A binder at this site has to settle against a surface that is mostly polar and strand-rich, with acidic and basic side chains close together and only scattered hydrophobic ones. Covering such groups strips away their water, a cost that must be repaid with well-placed partners and close packing. The target is a DUF4437 domain-containing protein from Alteromonas mediterranea, possibly just one domain of it, and the binder is an antibody Fv.

Target sequence: MRFNKGIEGSITSSGDEFKAVVIQGSLSYIDENKSNARTLNAGSYVASSTPAKHRLRNISDDETIVYVRASSKYQVNDLVSR

Starting design: VH: EVQLVESGGGLVQPKGSLKLSCAASGFTFTDTWMNWVRQAPGKGLEWVARIDPKPALYVTYYADSVKDRFTISRDDSQSMLYLQMNNLKTEDTAMYYCVRGSLDYWGQGTSVTVSS VL: DIQMTQSPASLSASVGETVTITCRASGNINISLAWFQQKQGKSPQLLVYNAATLADGVPSRFSGSGSGTQYSLKINSLQPEDFGSYYCQHSGILSTTFGGGTKLEIK

Computed backbone of the complex, before any changes:
Amino acid sequence: MRFNKGIEGSITSSGDEFKAVVIQGSLSYIDENKSNARTLNAGSYVASSTPAKHRLRNISDDETIVYVRASSKYQVNDLVSR
Amino acid sequence: EVQLVESGGGLVQPKGSLKLSCAASGFTFTDTWMNWVRQAPGKGLEWVARIDPKPALYVTYYADSVKDRFTISRDDSQSMLYLQMNNLKTEDTAMYYCVRGSLDYWGQGTSVTVSS
Amino acid sequence: DIQMTQSPASLSASVGETVTITCRASGNINISLAWFQQKQGKSPQLLVYNAATLADGVPSRFSGSGSGTQYSLKINSLQPEDFGSYYCQHSGILSTTFGGGTKLEIK
Repeated sequence: MRFNKGIEGSITSSGDEFKAVVIQGSLSYIDENKSNARTLNAGSYVASSTPAKHRLRNISDDETIVYVRASSKYQVNDLVSR
Repeated sequence: EVQLVESGGGLVQPKGSLKLSCAASGFTFTDTWMNWVRQAPGKGLEWVARIDPKPALYVTYYADSVKDRFTISRDDSQSMLYLQMNNLKTEDTAMYYCVRGSLDYWGQGTSVTVSS
Repeated sequence: DIQMTQSPASLSASVGETVTITCRASGNINISLAWFQQKQGKSPQLLVYNAATLADGVPSRFSGSGSGTQYSLKINSLQPEDFGSYYCQHSGILSTTFGGGTKLEIK
């Protein structure tokens, strides 16, 4: 997945395995289940074994690239430009 | 224990201003987005505003009903959330709740009455 | 721009009965839905999130279900402390929306 500068979106995962790895750039990541946020730099990842909503924003000056692996379908929702 | 304590409510005339405060404790405030939610007397819940924390660049979001009149802000050094309310209208009369993140913890609220 | 239509607006039931409250979204919200309980004179409390996950400390007689645009909260074997108001809620990127609420009263 590719996030241009200033793009914010959410990923809804529906399976028992979801992993996302930042390959290039940086994301602000919000785990809506835990009411907290953190920064993901290149090499960082998030994983979910239950259905979850992941809120993501590109916080780098350039494109952020994310590799996604899931055991079932996931949806990218609510793509918004800042 | 998570605690959210609102203050600053009161009686104010239409077109007036009021600033609400919320003191937060028991969690890492600086990593957490925060909300204001209101409830008019005898009515349902209405989300008002959200502010993201520093890792998410402090971005703010507003309900259309309050946009350009209300300003949400935070002071991470004091673990405080604020709501500056300007150009108040009678329909802004409500209990105002300070609410954490995905709405998992709510304060007890502070009452705002906008009346002539 | 998601709107939540909650029904019924009010409901009377006896202790021990089972009730169901429903919430319909104006578009697919992909299980991004929560349920809240508000007792008279108190702040709302989270009951269910992600459509079906019980919040910590919530009794198992509460259950959430649904997908797409249609969601339900079921309360089995009502207890005296369950009477009050219930709200569904969805958060998008730009805004948060509540259903209109359901007042659950003692019959």

Every structure and outcome here comes from calculation rather than experiment. H: and L: mark the binder's heavy and light chains, and residues without a prefix belong to the target. Numbering runs sequentially along each chain and follows no antibody scheme. Each variant is built on the running best, initially the starting design, and compared with it.

Against the target, the variant with H:arginine 50 to tyrosine and H:leucine 57 to isoleucine is predicted to perform far worse than the running best. In the starting design's CDR-H2, H:Arg50 sits near the like charge of Arg55, and H:Leu57 rests against Ile59. Removing a repulsion looks attractive on paper, but the variant has no reliable placement on the target, so its new contacts are unknown. Neither replacement is kept.

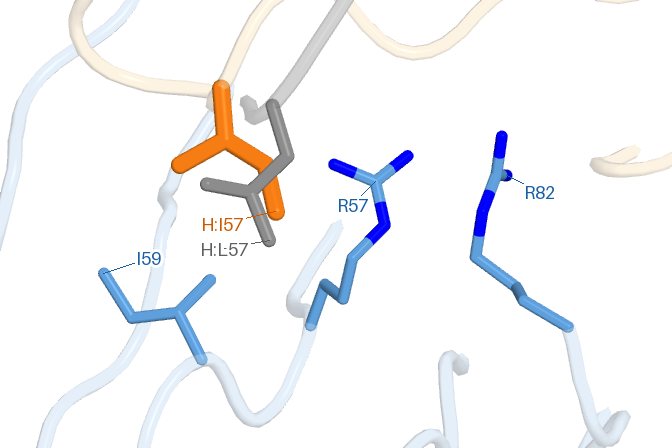
H:leucine 57 to isoleucine near Arg57, Ile59 and Arg82, with the old side chain in gray, the new one in orange and target residues in blue. The close-ups each come from a single predicted structure, whose polar contacts are dashed; the text counts only contacts that most of the models share.

For H:alanine 56 to glutamate with H:serine 102 to aspartate, predicted binding deteriorates sharply. H:Ala56 hydrogen-bonds through its backbone to Arg57, while H:Ser102 in CDR-H3 bonds to the backbone of Glu32 and, through its own backbone, to Ser35. The new complex is too uncertain to read, though an aspartate would lose the hydroxyl donor and bring negative charge toward Glu32.

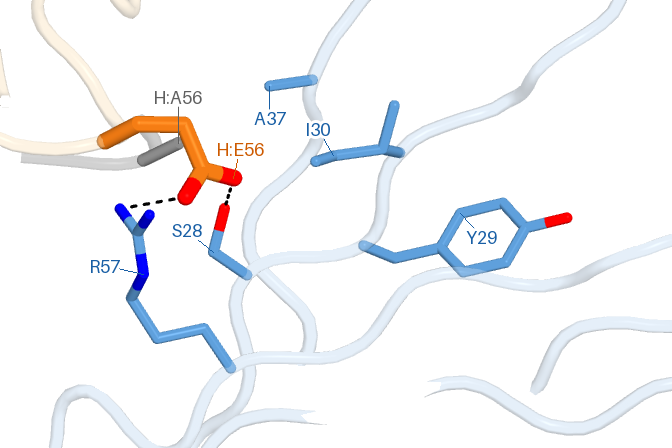
H:alanine 56 to glutamate, with Ser28, Tyr29, Ile30, Ala37 and Arg57.

After H:arginine 50 to tryptophan and H:aspartate 104 to threonine, the binder is expected to show a large loss in affinity. The pair removes the charge near Arg55 and the CDR-H3 carboxylate that hydrogen-bonds to Ser35. No dependable binding geometry emerges, and the loss cannot be assigned to either position.

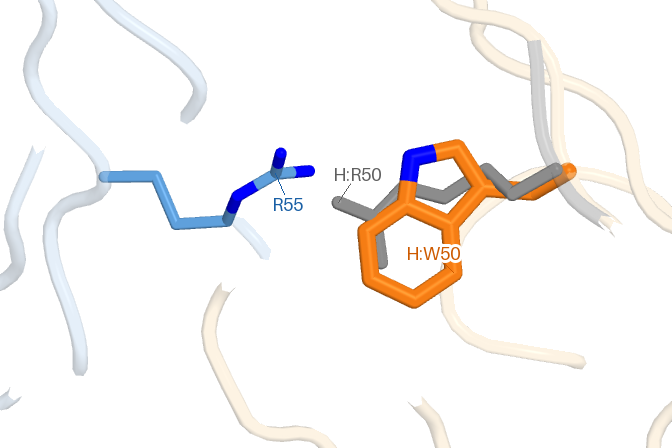
H:arginine 50 to tryptophan beside Arg55.

The variant with L:tyrosine 49 to phenylalanine and L:isoleucine 93 to tyrosine is predicted to perform worse than the running best. The framework residue L:Tyr49 only grazes Asn33, whereas L:Ile93 in CDR-L3 nestles among Glu8, Gly9, Arg55, Asp78 and Val80. A ring may fit that space poorly, but the model is too unsure of the complex to show it.

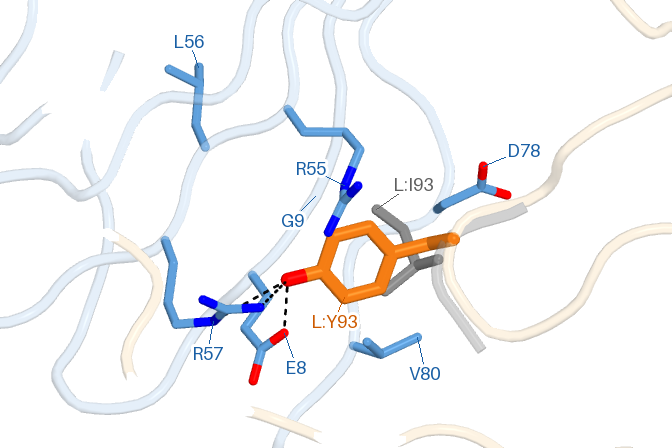
L:isoleucine 93 to tyrosine among Glu8, Gly9, Arg55, Asp78 and Val80.

With H:tryptophan 33 to valine, H:alanine 56 to lysine and H:arginine 100 to asparagine, computed binding deteriorates greatly. H:Trp33 in CDR-H1 covers Ile30, Glu32, Ser35 and Asn36, while H:Arg100 only brushes Ser35. Valine offers much less surface, and lysine would put positive charge near Arg57. Either could matter, but there is no trustworthy structure to consult.

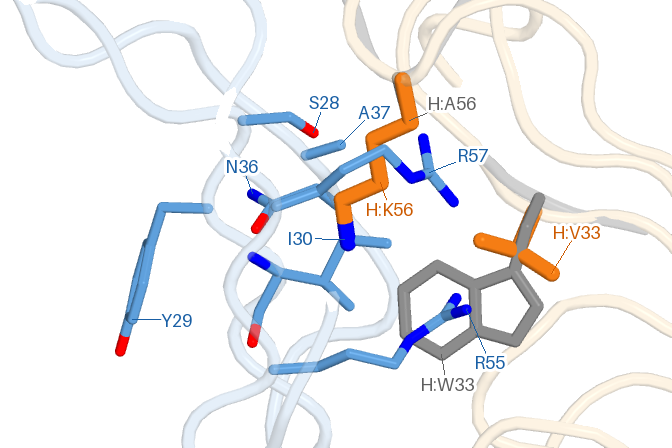
H:alanine 56 to lysine and H:tryptophan 33 to valine, laid onto the earlier design's pose near Ile30, Asn36, Ala37, Arg55 and Arg57.

Following H:aspartate 52 to tyrosine, L:serine 32 to threonine and L:isoleucine 93 to histidine, expected affinity falls far below the running best. H:Asp52 forms salt bridges with Arg55 and Arg57, which tyrosine cannot do. The variant also alters L:Ser32, which hydrogen-bonds to and packs against Lys53, and again puts a ring at L:93. The lost charge pairing is a plausible cause, though the docking is unresolved.

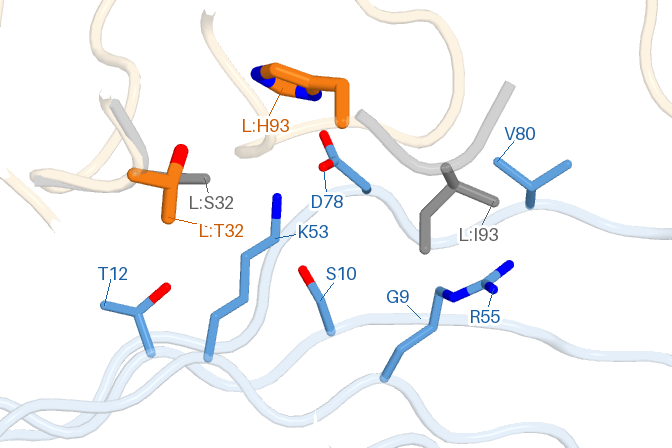
L:isoleucine 93 to histidine and L:serine 32 to threonine, laid onto the earlier design's pose near Gly9, Thr12, Lys53, Arg55, Asp78 and Val80.

The H:proline 55 to serine and L:isoleucine 93 to leucine variant is modelled as binding worse than the running best. H:Pro55 lies against Ala37 and Arg38, with a backbone hydrogen bond to Ser28. Serine could loosen this loop, and leucine moves the branch point of the L:93 side chain outward. These are only possibilities, since the variant's position on the target is uncertain.

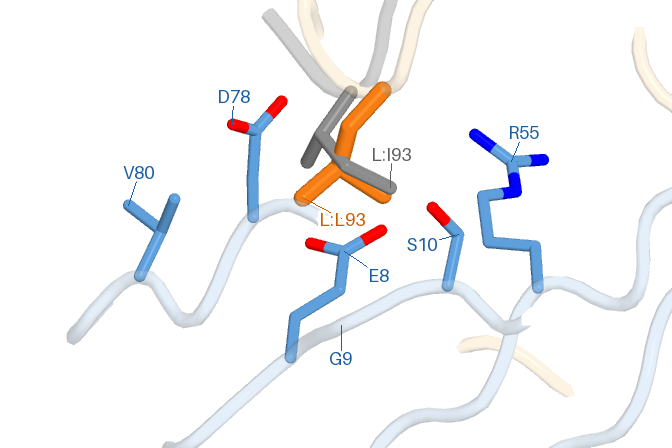
L:isoleucine 93 to leucine near Glu8, Gly9, Ser10, Arg55, Asp78 and Val80.

For H:tryptophan 33 to phenylalanine, H:proline 55 to tryptophan and L:serine 32 to arginine, predicted binding weakens greatly, and no credible arrangement is found. Phenylalanine keeps an aromatic face for the Ile30 patch. However, tryptophan adds bulk where proline meets Ala37, and arginine brings like charge toward Lys53, so the result says little about phenylalanine itself.

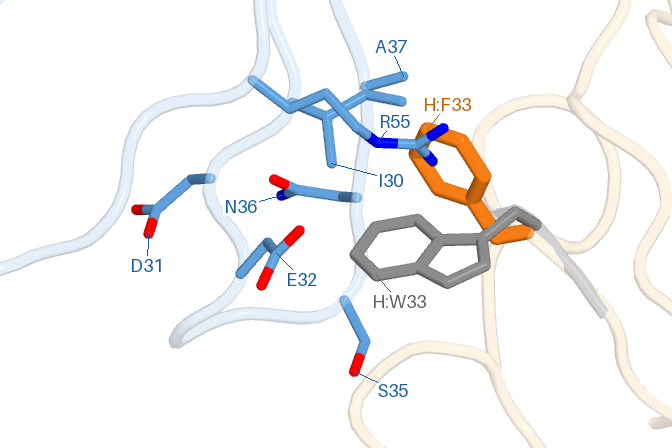
H:tryptophan 33 to phenylalanine, laid onto the earlier design's pose beside Ile30, Glu32, Ser35 and Asn36.

After H:leucine 57 to histidine, L:asparagine 30 to glycine and L:tyrosine 49 to histidine, the binder is expected to roughly match the running best in affinity. H:His57 still packs against Ile59, and L:His49 still skims Asn33. In CDR-L1, glycine gives up the asparagine's packing on Thr12 and hydrogen bonds to Gln75 and Asn77, leaving a faint touch on Gln75.

New hydrogen bonds may compensate: L:Asn28 reaches Gln75, and L:Asn50 reaches the backbone of Pro51. The H:Pro55 backbone switches from Ser28 to Thr39, while H:Ser102 loses its bond to Ser35. The starting design remains the running best.

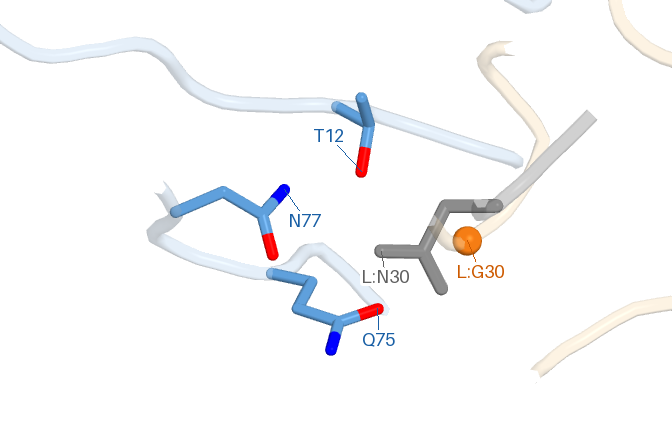
L:asparagine 30 to glycine, with Thr12, Gln75 and Asn77.

The variant combining H:proline 53 to threonine, H:proline 55 to leucine and H:leucine 57 to arginine is predicted to perform far worse. H:Pro53 has only a glancing contact with Ala37, but replacing both prolines may relax the shape of CDR-H2. Arginine also puts a charge where leucine meets Ile59. Without a well-defined complex, these effects cannot be separated.

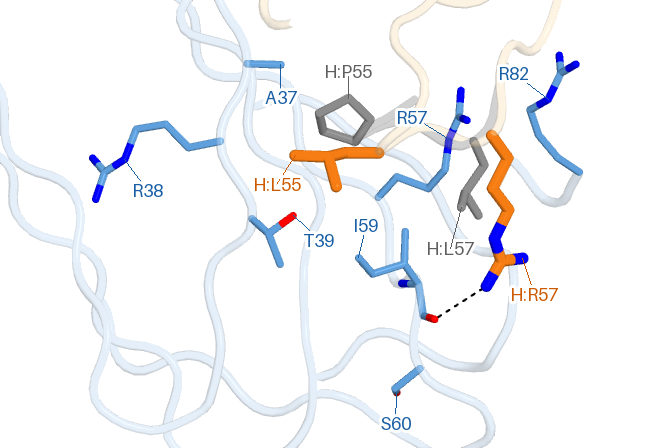
H:proline 55 to leucine and H:leucine 57 to arginine near Ala37, Arg38, Thr39, Arg57 and Ile59.

With L:leucine 94 to tyrosine alone, computed binding deteriorates. The CDR-L3 leucine makes a simple hydrophobic contact with Val80. The tyrosine variant cannot be placed with confidence, but as a lone replacement it suggests that a compact aliphatic group suits this spot better than a long phenol.

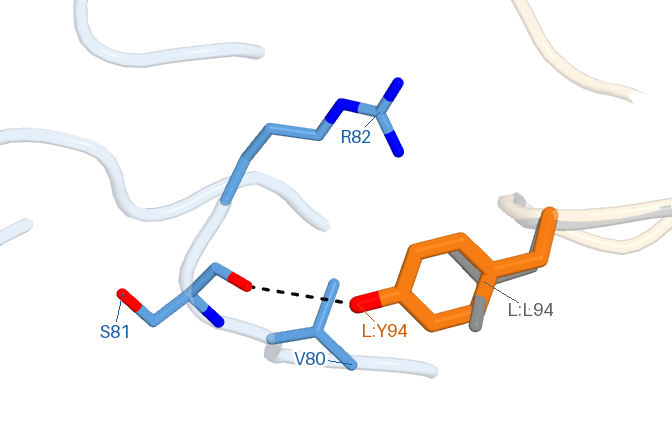
L:leucine 94 to tyrosine near Val80, Ser81 and Arg82.

After H:arginine 50 to isoleucine, the binder is expected to lose a great deal of affinity, and its orientation becomes uncertain. The old contact, a like charge near Arg55, does not explain this. Tyrosine and tryptophan here also accompanied large losses, so the arginine may support the binder's own loops. An apparent repulsion is not sufficient reason to remove a residue.

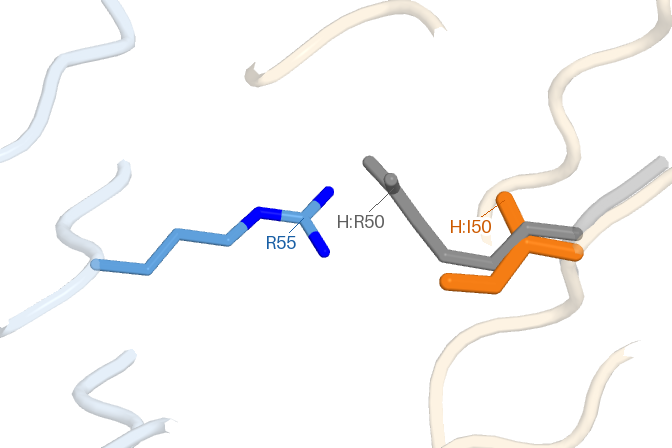
H:arginine 50 to isoleucine beside Arg55.

Against the target, the L:asparagine 30 to tyrosine variant is predicted to perform better, and it becomes the running best. The ring packs across Thr12, Gln75 and Asn77, where asparagine relied largely on hydrogen bonds. Since the glycine-containing variant held level, those bonds may have added little, and broader coverage is the likely benefit. The gain comes even though H:Arg50 now also lies near Arg57.

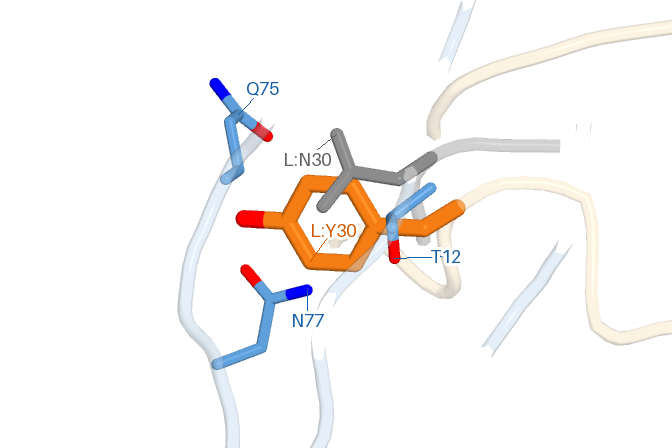
L:asparagine 30 to tyrosine, with Thr12, Gln75 and Asn77.

For H:aspartate 31 to glutamate with H:threonine 32 to serine, predicted binding declines. The backbone-to-backbone hydrogen bond from H:31 to Ala37 survives. H:Ser32 bonds to the backbone of Ser35 but lacks the packing that threonine makes on that residue. The missing methyl group may matter, although the longer glutamate could also contribute. Both replacements are dropped.

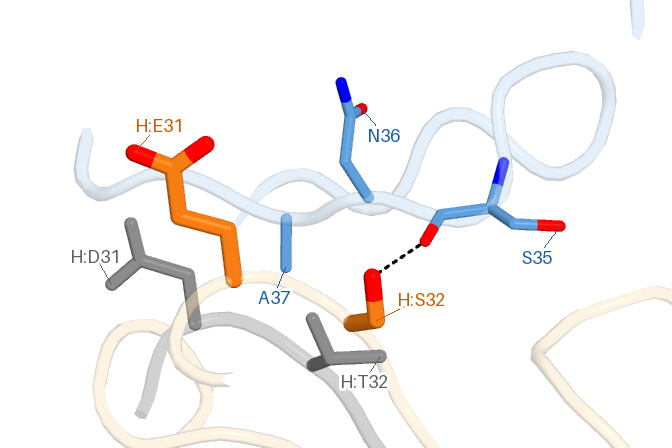
H:aspartate 31 to glutamate and H:threonine 32 to serine beside Ser35, Asn36 and Ala37.

After H:tryptophan 33 to tyrosine, L:alanine 55 to lysine and L:isoleucine 93 to threonine, the binder is expected to gain affinity, and all three are carried forward. H:Tyr33 keeps the packing on Ile30, Ser35 and Asn36, lets go of Asp31 and Glu32, and adds a backbone-to-backbone hydrogen bond with Ser35. H:Ser102 now packs against Glu32, and the H:Pro55 backbone trades Ser28 for Thr39.

In the running best, L:Ile93 packed on Glu8, Gly9 and Asp78. L:Thr93 instead packs on Glu8 and Val80 and hydrogen-bonds to the backbone of Asp78. Unlike tyrosine, histidine or leucine, it keeps isoleucine's beta branching, and its hydroxyl plausibly suits this polar hollow. L:55 makes no steady target contact before or after. No single replacement can claim the gain.

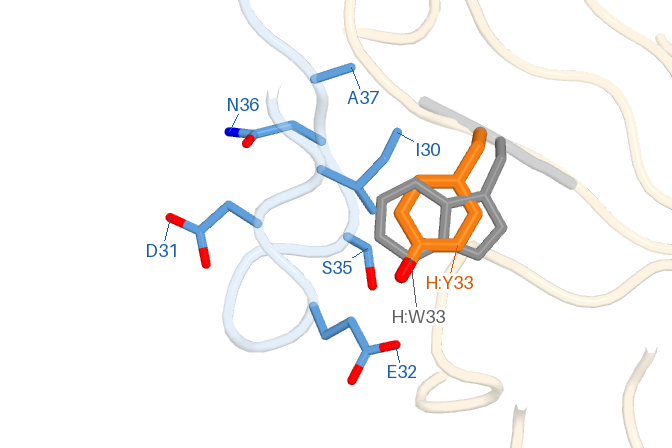
H:tryptophan 33 to tyrosine among Ile30, Asp31, Glu32, Ser35, Asn36 and Ala37.

The variant with L:serine 91 to valine and L:glycine 92 to serine is predicted to perform better, and it takes over as the running best. L:Val91 retains the backbone hydrogen bond to Lys53. L:Ser92 lightly touches Arg55 and Asp78, where glycine only grazed Asp78. Such small contact changes hardly explain the gain, which might instead reflect a steadier CDR-L3.

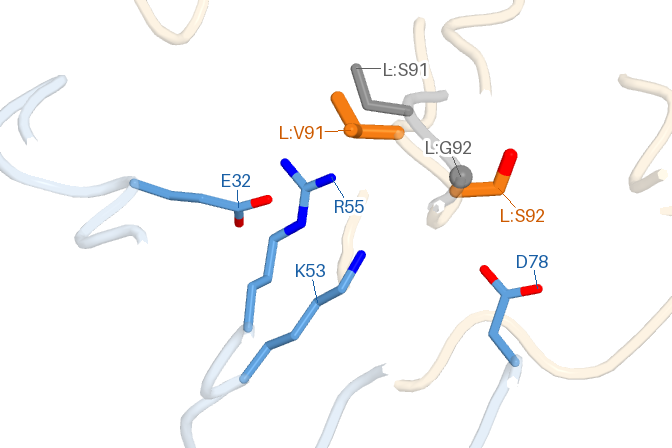
L:serine 91 to valine and L:glycine 92 to serine near Glu32, Lys53, Arg55 and Asp78.

With H:threonine 32 to phenylalanine and L:tyrosine 30 to asparagine, computed binding deteriorates steeply. H:Phe32 extends its packing from Ser35 to Asn36. The restored L:Asn30 only just reaches Asn77, surrendering tyrosine's coverage of Thr12, Gln75 and Asn77 and the hydrogen bond it had by now formed with Gln75. This agrees with tyrosine's earlier benefit, though phenylalanine may share the blame. Neither is kept.

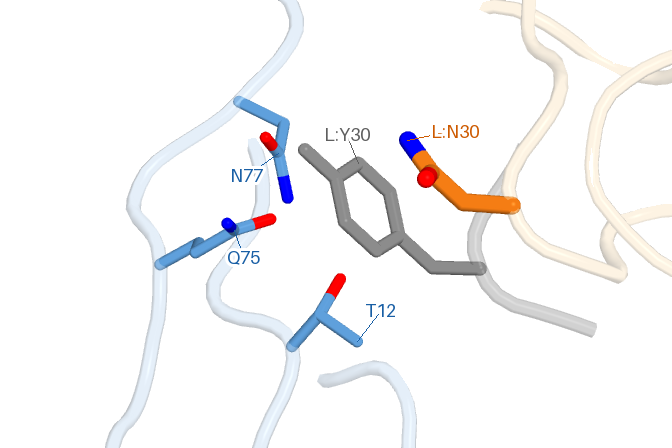
L:tyrosine 30 to asparagine, with Thr12, Gln75 and Asn77.

After L:valine 91 to leucine, the binder is expected to lose affinity. The backbone bond to Lys53 persists, and leucine additionally packs against Glu32. That extra contact may crowd the loop or shield a carboxylate from water without giving it a partner. Valine stays.

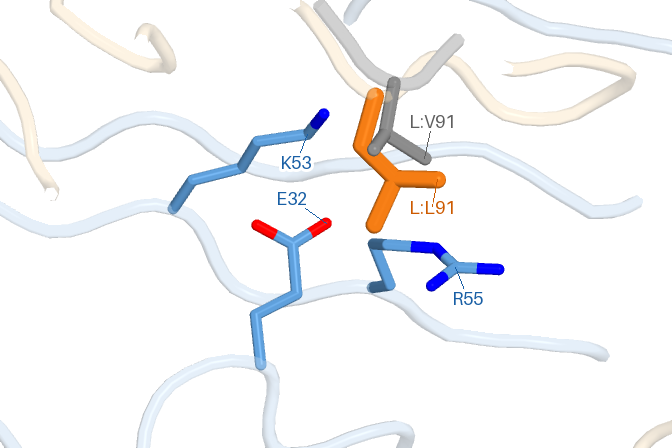
L:valine 91 to leucine near Glu32, Lys53 and Arg55.

The best design overall carries H:Tyr33, L:Tyr30, L:Lys55, L:Val91, L:Ser92 and L:Thr93. It is predicted to bind far better than the starting design, with a confidently modelled interface.

Final design: VH: EVQLVESGGGLVQPKGSLKLSCAASGFTFTDTYMNWVRQAPGKGLEWVARIDPKPALYVTYYADSVKDRFTISRDDSQSMLYLQMNNLKTEDTAMYYCVRGSLDYWGQGTSVTVSS VL: DIQMTQSPASLSASVGETVTITCRASGNIYISLAWFQQKQGKSPQLLVYNAATLKDGVPSRFSGSGSGTQYSLKINSLQPEDFGSYYCQHVSTLSTTFGGGTKLEIK

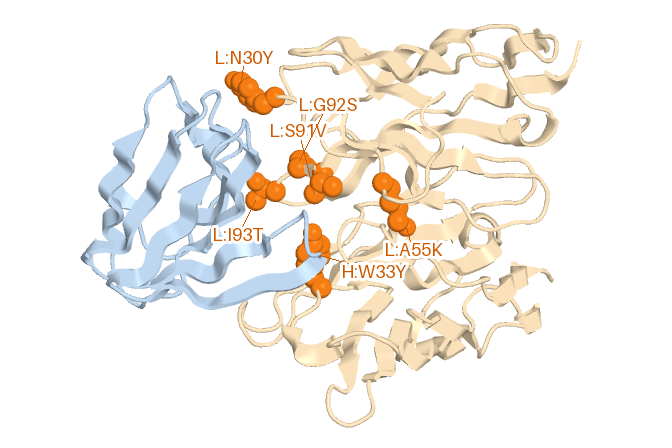
The whole final complex, with the target in pale blue, the binder in pale orange and the side chains that differ from the start as orange spheres.

The predictions favor tyrosine at L:30 to cover Thr12, Gln75 and Asn77, the best-isolated gain. With less certainty about individual credit, they favor tyrosine at H:33 over Ile30, Ser35 and Asn36, threonine at L:93 to bond with Asp78, and valine followed by serine at L:91 and L:92. Leucine at L:94 suits Val80, and H:57 needs a side chain able to pack on Ile59.

They also favor preserving the polar framework of the interface: H:Asp52 paired with Arg57, H:Tyr61 bonded to Glu8 and Arg57, H:Ser102 and H:Asp104 at Glu32 and Ser35, and L:Ser32 at Lys53. H:Thr32, the CDR-H2 prolines and H:Ala56 help the heavy-chain loops lie against the target, although they were only changed in combination. The models argue against trading H:Arg50 for a hydrophobic or aromatic residue, and against leucine at L:91 or tyrosine at L:94. More tentatively, they disfavor rings at L:93 and added charge at H:56, H:102 or L:32.